Student: A lysine on one of the target's helices meets both side chains and backbone of this antibody Fv. The target is a DUF6894 domain-containing protein from an unclassified Bradyrhizobium.

Target sequence: MPHYYFDVRNGRRQKDALGLDCPDDNGAIAKAKFIATQIAIDTPQLDHRHVAVLNDAGDEIFEAPIRSKPPVS

Starting design: VH: QVQLLQSGAELVRPGSSVKISCKASGYIFIVATEHWVKQRPGQGLEWIGQIDPLFGDVHYNGNFRDKATLTADKSSSTAYMHLSSLTSEDSAVYFCARVGLVSTYRFYWGQGTLVTVSA VL: DIQMTQSPASLSVSVGETVTITCRASENKEYYLIWYQQKQGKSPQLLVYADDDLADGVPSRFSGSGSGTQYSLKINSLQSEDFGSYYCQHQYRRYSTFGAGTKLEIK

Structure prediction before any mutation:
């Protein structure tokens, strides 16, 4: 399985040293959305953050926003 | 609070098998990987393997590839480890653990499950 | 395979002393290194994770350091509650390895 990194960005870059194996880019993007949701739950007071998905070559393929408030129903 | 609650102690005979459960609560189960660790009495920690519950992807320590089978049930937020062909060498405490996805996450261990293999 | 060499295997010291435990990785790769404390009969407890501060609730007398293949856990002004076993863990991608452990006994 390909390997991906999930960096947190909030004006400074928090690099993901470990990363995760995902089956493809779509799987990595799905994982990033869950990670962003979990971070928003853990730190709800912070804004302007996102999870950047990088492939093993270091290319950024997606950004998942970390929203301090849930989407309006 | 993040919690990993393991099934209770097992007393089993050689040649049998056992399945240990690890129920997660307090976080999105599929966000992280679940790890399993063996500790024999008076011995150190030995990594068994990991499972990603979102993808079902599993990686083993080579020493455990023919001993342990890891599975996960997303609907119950529960990870499982099946140990086969038990011998006295398999008598140990077995831990599950969640390892953080980003550098700031805490690591959370289950309470351990004692498996005793006795003739 | 990555080998982790943890030393010393055991240590007998007095309260108030300073101790240092080391881990050496067999290869110089970017690793995620972690330190745990384990009391007899208990689950391991997180002390330090690589490139970060101490875990929540860990006293400031504990500190982690290191780079490349060599890492250390330092305990200043040892307290009686610090006895137990200490383990390092290297994680690289989908695999993990523990050091053999250090048993810290209070004299």
């Amino acid at each position: 399985m390909p390997h991906y990194y999930f960096d947190v960005r909030n004006g400074r870059r928090q690099k993901d040293a470990l990363g995760l194996d995902c089956p493809d880019d779509n799987g990595a993007i799905a994982k990033a959305k869950f990670i962003a949701t979990q971070i928003a739950i853990d730190t709800p007071q912070l804004d302007h953050r996102h999870v950047a998905v990088l492939n093993d070559a270091g290319d950024e393929i997606f950004e998942a926003p970390i929203r301090s408030k849930p989407p309006v129903s | 609070q993040v919690q990993l609650l393991q099934s209770g102690a097992e007393l089993v005979r050689p040649g049998s098998s056992v399945k240990i459960s690890c129920k997660a609560s307090g976080y999105i189960f599929i966000v992280a990987t679940e790890h399993w660790v063996k500790q024999r009495p008076g011995q150190g920690l030995e990594w068994i393997g990991q499972i990603d519950p979102l993808f079902g992807d599993v990686h083993y320590n080579g020493n455990f590839r023919d001993k342990a089978t890891l599975t996960a049930d997303k609907s119950s937020s529960t990870a499982y480890m099946h140990l086969s062909s038990l011998t006295s060498e398999d008598s140990a405490v077995y831990f599950c653990a969640r390892v953080g996805l980003v550098s700031t996450y805490r690591f959370y261990w289950g309470q351990g499950t004692l498996v005793t293999v006795s003739a | 395979d990555i080998q982790m060499t943890q030393s010393p295997a055991s240590l007998s010291v007095s309260v108030g002393e300073t101790v240092t435990i080391t881990c050496r990785a067999s290869e110089n790769k970017e690793y995620y290194l972690i330190w745990y404390q384990q009391k007899q009969g208990k689950s391991p407890q997180l002390l330090v994770y690589a490139d970060d501060d101490l875990a929540d609730g860990v006293p400031s007398r504990f500190s982690g350091s290191g780079s490349g293949t060599q890492y250390s856990l330092k305990i200043n002004s040892l307290q009686s509650e610090d006895f137990g076993s200490y383990y390092c863990q290297h994680q690289y991608r989908r695999y993990s390895t523990f050091g053999a452990g250090t048993k810290l006994e209070i004299k």

Tutor: That is K31, salt-bridged to H:D52 and hydrogen-bonded to the H:I30 backbone. H: and L: mark the antibody's heavy and light chains, numbered sequentially; target residues have no prefix. Every structure and binding effect here is a computational prediction, not a measurement.

Student: Our template is the best design so far, initially this one. Is H:L54V+L:Y32W an upgrade?

Tutor: No, it's a large predicted downgrade. In the template, H:L54 of CDR-H2 lies against K31 and F34, and L:Y32 of CDR-L1 against A17. Valine may fall short or tryptophan crowd the site, but the variant has no reliable pose to check.

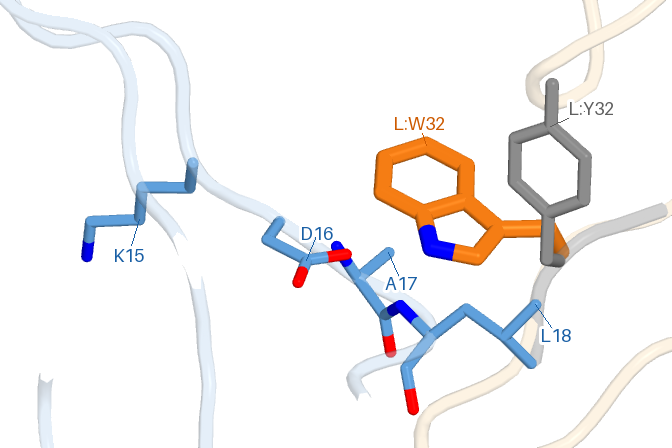
L:Y32W overlaid on the template's pose near A17 and L18, with the old side chain gray, the new orange and target residues blue. Dashes in these pictures mark polar contacts in a single prediction; the text follows the consensus of the predictions, so the two can differ.

Student: Is H:Y27L+H:D57Y+L:R94Y a stronger binder?

Tutor: No, it's predicted to be weaker. Position H:27 still only grazes Q38. H:Y57 keeps the M1 contact and removes a negative charge near D21, but in CDR-L3, L:Y94 trades the D21 salt bridge for packing. Two bulky rings may suit this loop poorly.

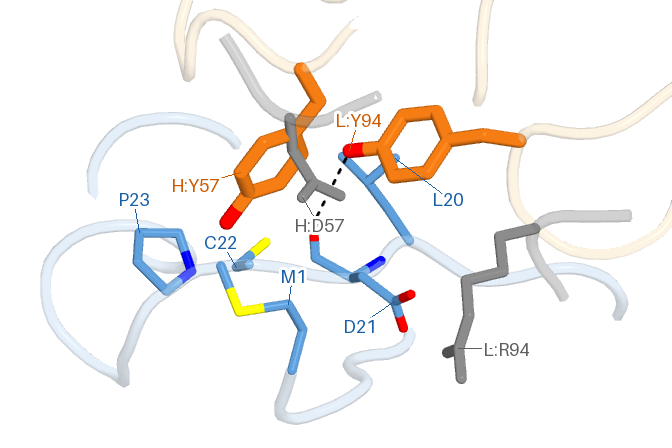
H:D57Y and L:R94Y beside M1 and D21.

Student: Following H:Y27F+H:F55L+H:Y105W, how does binding compare?

Tutor: It's modelled as far worse, with no trustworthy pose. H:Y27 and H:Y105 scarcely engage the target, whereas the H:F55 ring covers M1, C22, P23, G27 and K31. Leucine plausibly cannot cover that surface.

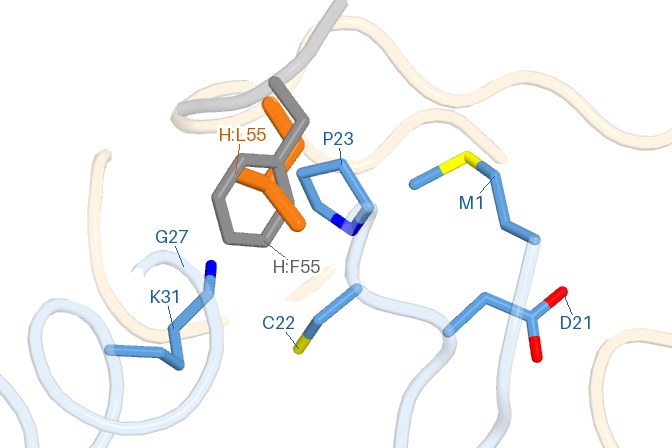
H:F55L overlaid on the template's pose near P23, G27 and K31.

Student: Up, down or flat for H:F55N+H:Y105F+L:R94K?

Tutor: Sharply down in the prediction, and the pose is uncertain. Lysine keeps the charge that pairs with D21, and H:Y105 has no steady contact to lose, so I suspect the small, polar replacement for H:F55.

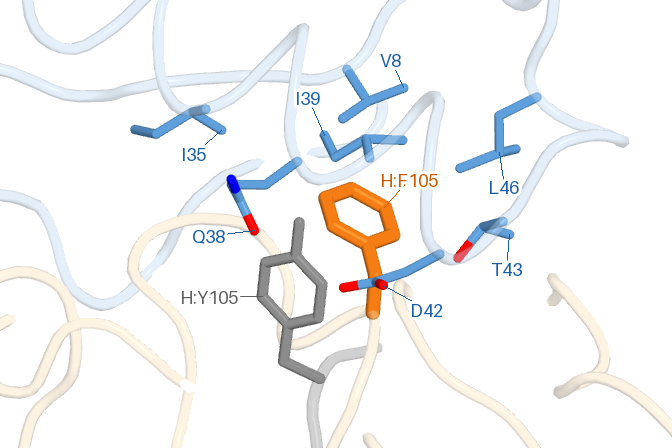
H:Y105F with Q38, I39 and D42.

Student: How does H:I28G+H:L54I+L:R93Y affect the favourability of binding?

Tutor: Computed favourability drops steeply, with no dependable pose. Glycine removes the CDR-H1 side chain resting on T37 and Q38, isoleucine changes the shape facing F34, and tyrosine cannot reproduce L:R93's salt bridge to D56. Any could matter.

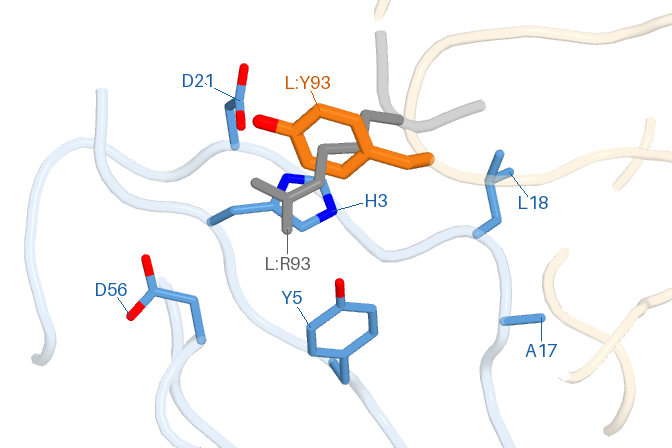
L:R93Y near H3, Y5 and D56.

Student: Is H:L54P+H:D57P+L:R93Q stronger than the template?

Tutor: No, it's expected to be much weaker, and its placement is unresolved. Prolines may distort CDR-H2 where it meets K31 and M1, while glutamine lacks the charge to pair with D56.

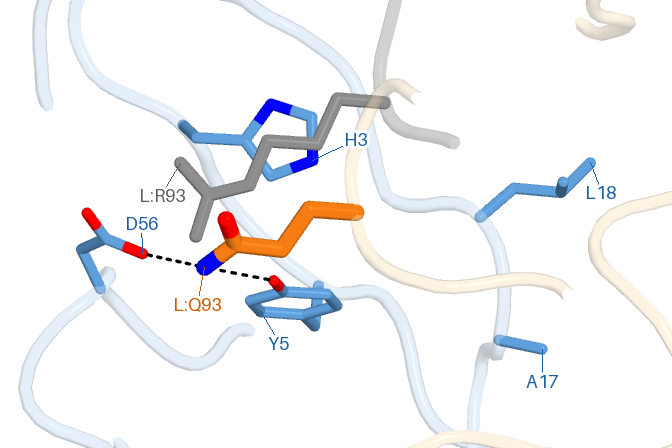
L:R93Q near H3 and D56.

Student: Is H:Y27I+H:D52S+H:Y105F an upgrade?

Tutor: No, it's a major predicted downgrade, without a credible pose. Both tyrosines are peripheral, so the likeliest cost is that serine cannot balance K31's charge as H:D52 does.

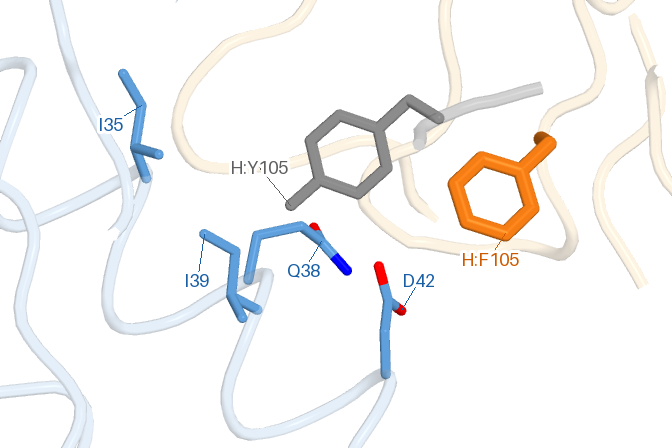
H:Y105F overlaid on the template's pose near I39 and D42.

Student: Does H:V31A+L:Y32D make a stronger binder?

Tutor: Yes, stronger by prediction, and it becomes the template. H:V31 touches F34, I35 and Q38; alanine keeps only F34. L:D32 merely brushes A17, where tyrosine packs. However, the H:A32 backbone now hydrogen-bonds to K31, and H:D52 reaches L20. Less bulk may let CDR-H1 settle against the helix, though either replacement could be responsible.

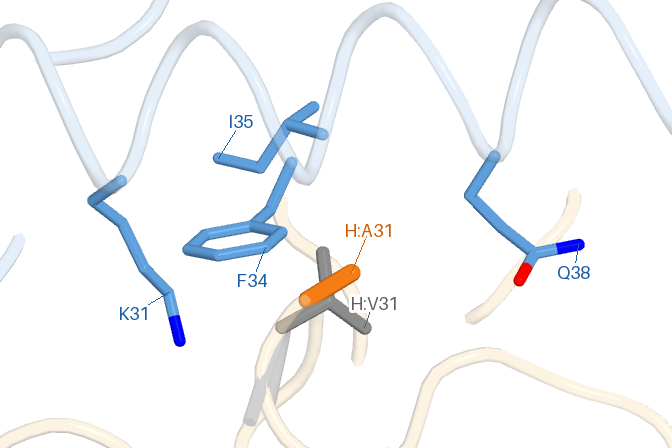
H:V31A beside K31, F34, I35 and Q38.

Student: How does the binder compare after H:Y27F+H:I28R+H:T33I?

Tutor: It's predicted to bind far worse. H:F27 stays marginal, and H:R28 keeps T37 and the backbone bond to Q38 but stops packing on Q38. H:I33 packs on L20, which threonine only skims, while H:D52 loses L20 and H:H59 loses its hydrogen bond to D21. That lost bond may contribute.

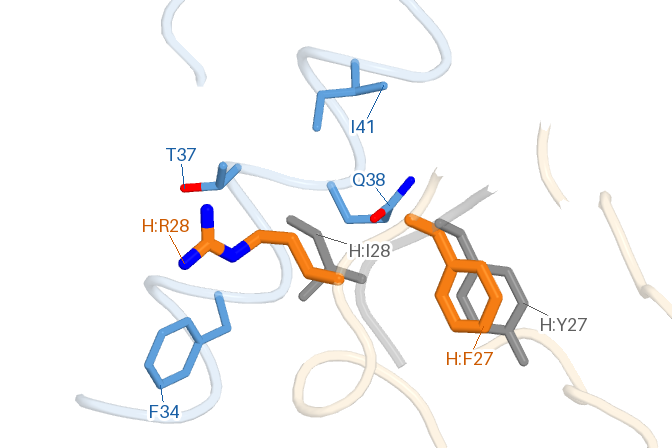
H:I28R and H:Y27F near T37 and Q38.

Student: Up, down or flat for H:I28R+H:L101H?

Tutor: Flat, as modelled, so the template stays. H:R28 shifts its packing to F34, and position H:101 in CDR-H3 moves from I35 to D16 and L18. L:E30 gains a salt bridge to K15, but H:A32 loses its K31 bond. These may cancel, and arginine at H:28 is evidently tolerable in some company.

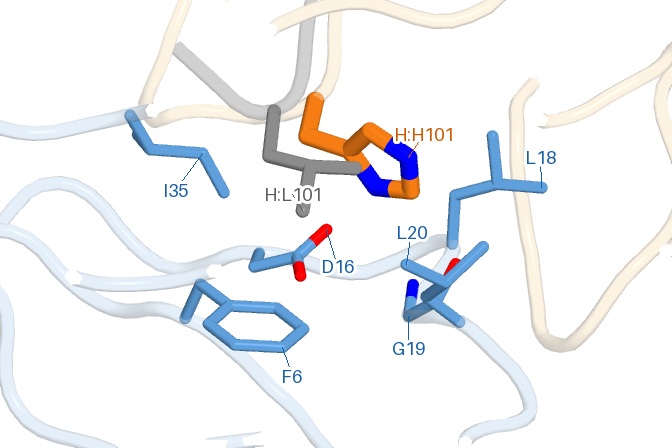
H:L101H among D16, L18 and I35.

Student: What does H:L101Y+L:Y31N+L:R94D do to favourability?

Tutor: It goes up in the prediction, giving a new template. H:Y101 keeps I35, and L:N31 gives up a faint A17 contact. L:D94 forfeits the salt bridge and sits near D21's like charge, but hydrogen-bonds to H3 and the D21 backbone, which may compensate. Elsewhere, H:I28 reaches I41, H:H59 packs on D21 and L:D32 on L18.

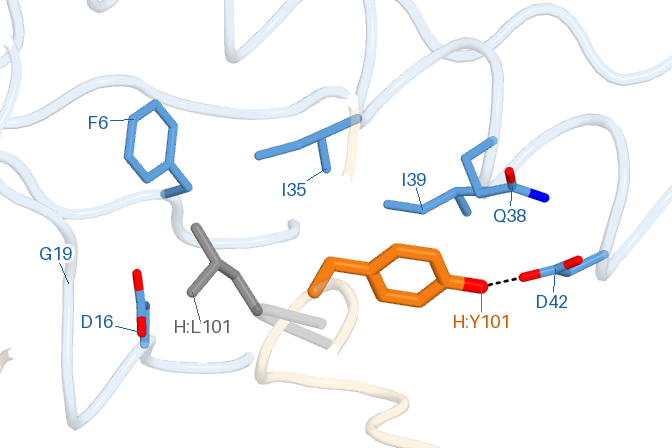
H:L101Y near F6, D16 and I35.

Student: Is H:Y101H+L:Q91E+L:D94E stronger than that template?

Tutor: No, it's computed to be far weaker. H:H101 keeps I35 and bonds to D16, L:E94 retains aspartate's hydrogen bonds, and L:E91 still meets L18, although L:D32 loses it. The contacts explain little; adding charge beside the nonpolar L18 may be costly.

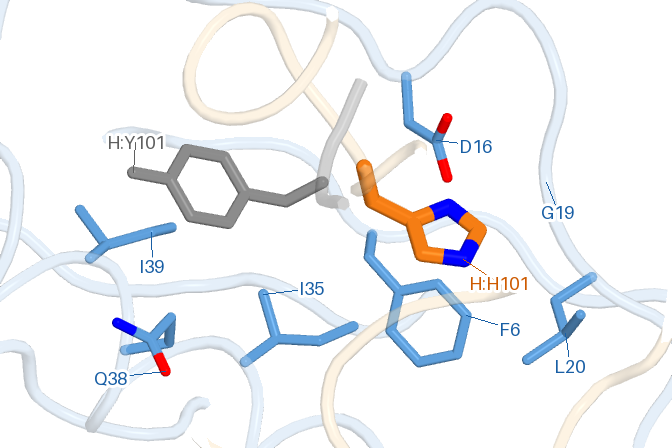
H:Y101H near D16 and I35.

Student: Is H:L54W+H:F55R+H:S103Y an upgrade?

Tutor: No, it's a severe predicted downgrade, and the pose shifts. H:R55 abandons C22, G27 and K31, and H:W54 moves onto them, leaving F34. H:Y103 touches Q14 just as serine does. The H:A32 bond to K31 disappears, as does H:I28's hold on I41, suggesting that the bulkier CDR-H2 unseats CDR-H1.

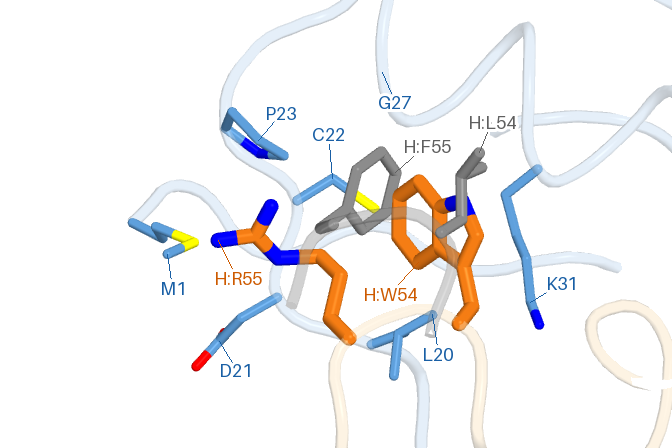
H:F55R and H:L54W around C22, P23, G27 and K31.

Student: Is H:A32P+L:E30K a stronger binder?

Tutor: No, much weaker by prediction. Proline loses the backbone bond to K31, though H:A31 picks one up. Reversing the charge at L:30 breaks the template's salt bridge with K15, and H:H59 lets go of D21. Both loop shape and charge could be involved.

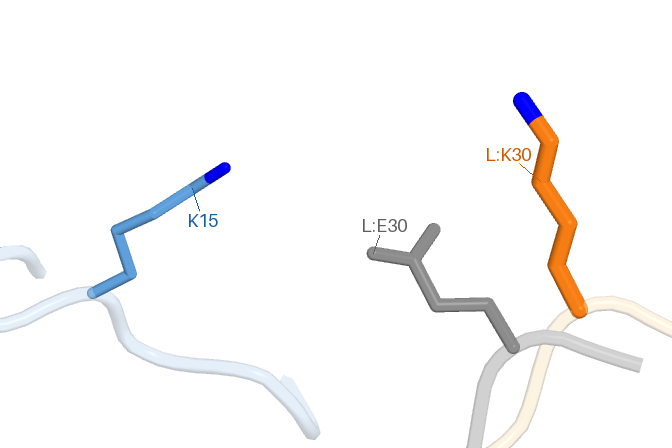
L:E30K beside K15.

Student: Following H:Y101H+L:D94Q, how does binding compare?

Tutor: It's predicted to be comparable, so the template stands. H:H101 keeps I35 and adds packing and a hydrogen bond at F6, while H:T104 reaches I39 and H:R106 reaches D42. L:Q94 sheds the like charge and swaps the H3 and D21 bonds for one to the G19 backbone. Histidine at H:101 alone therefore seems unlikely to explain the earlier drop.

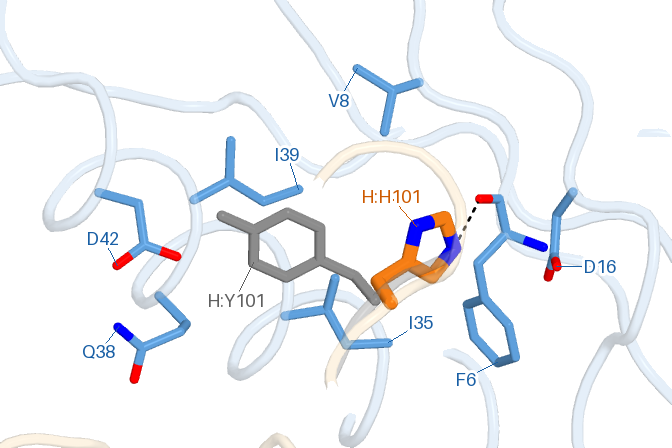
H:Y101H near F6 and I35.

Student: Up, down or flat for H:T33I+H:D57L+L:D32L?

Tutor: Up, in the prediction, and all three are kept. H:I33 packs on L20 as H:D52 leaves it. H:L57 keeps M1 and rests against D21 without repelling it, and L:L32 adds A17 to L18. Nonpolar side chains plausibly suit these largely nonpolar partners, but H:T33I also appears in a much weaker variant, so none earns sole credit.

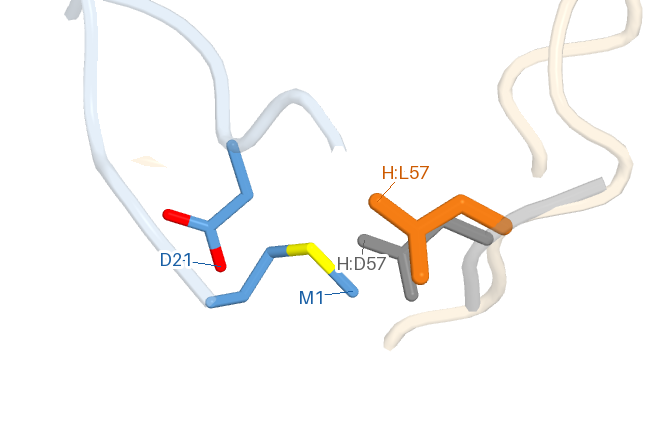
H:D57L beside M1 and D21.

Student: Which design is best overall?

Tutor: This one, predicted to bind far better than the start, with a confidently modelled interface. It carries H:V31A+H:T33I+H:D57L+H:L101Y and L:Y31N+L:Y32L+L:R94D.

Final design: VH: QVQLLQSGAELVRPGSSVKISCKASGYIFIAAIEHWVKQRPGQGLEWIGQIDPLFGLVHYNGNFRDKATLTADKSSSTAYMHLSSLTSEDSAVYFCARVGYVSTYRFYWGQGTLVTVSA VL: DIQMTQSPASLSVSVGETVTITCRASENKENLLIWYQQKQGKSPQLLVYADDDLADGVPSRFSGSGSGTQYSLKINSLQSEDFGSYYCQHQYRDYSTFGAGTKLEIK

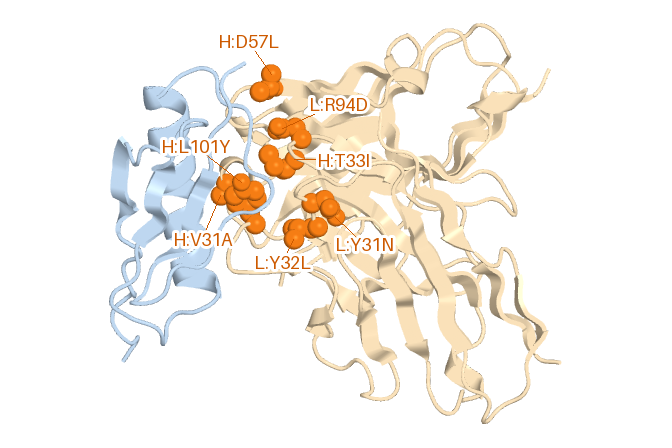
The final complex, target pale blue and binder pale orange, with side chains that differ from the start as orange spheres.

Student: So what does this target want?

Tutor: Replacements always come in groups here, so single positions are inferences. Around K31, the predictions favor an acid at H:52, backbone hydrogen bonds from CDR-H1 and a small residue at H:31. Along that helix and the preceding loop, they favor H:I28, H:L54 and the aromatic H:F55.

They also favor aliphatic side chains at H:33, H:57 and L:32 against L20, M1, A17 and L18. H:Y101 spans F6, L20 and I35 and bonds to D16, though histidine can serve there. Hydrogen-bonding residues at H:59 and L:94 suit the D21 loop, while L:R93 complements D56 and L:E30 complements K15.

The predictions argue against replacing H:L54 or H:F55, putting proline in these heavy-chain loops, adding an acid at L:91, and breaking the charge pairs with K31, D56 or K15.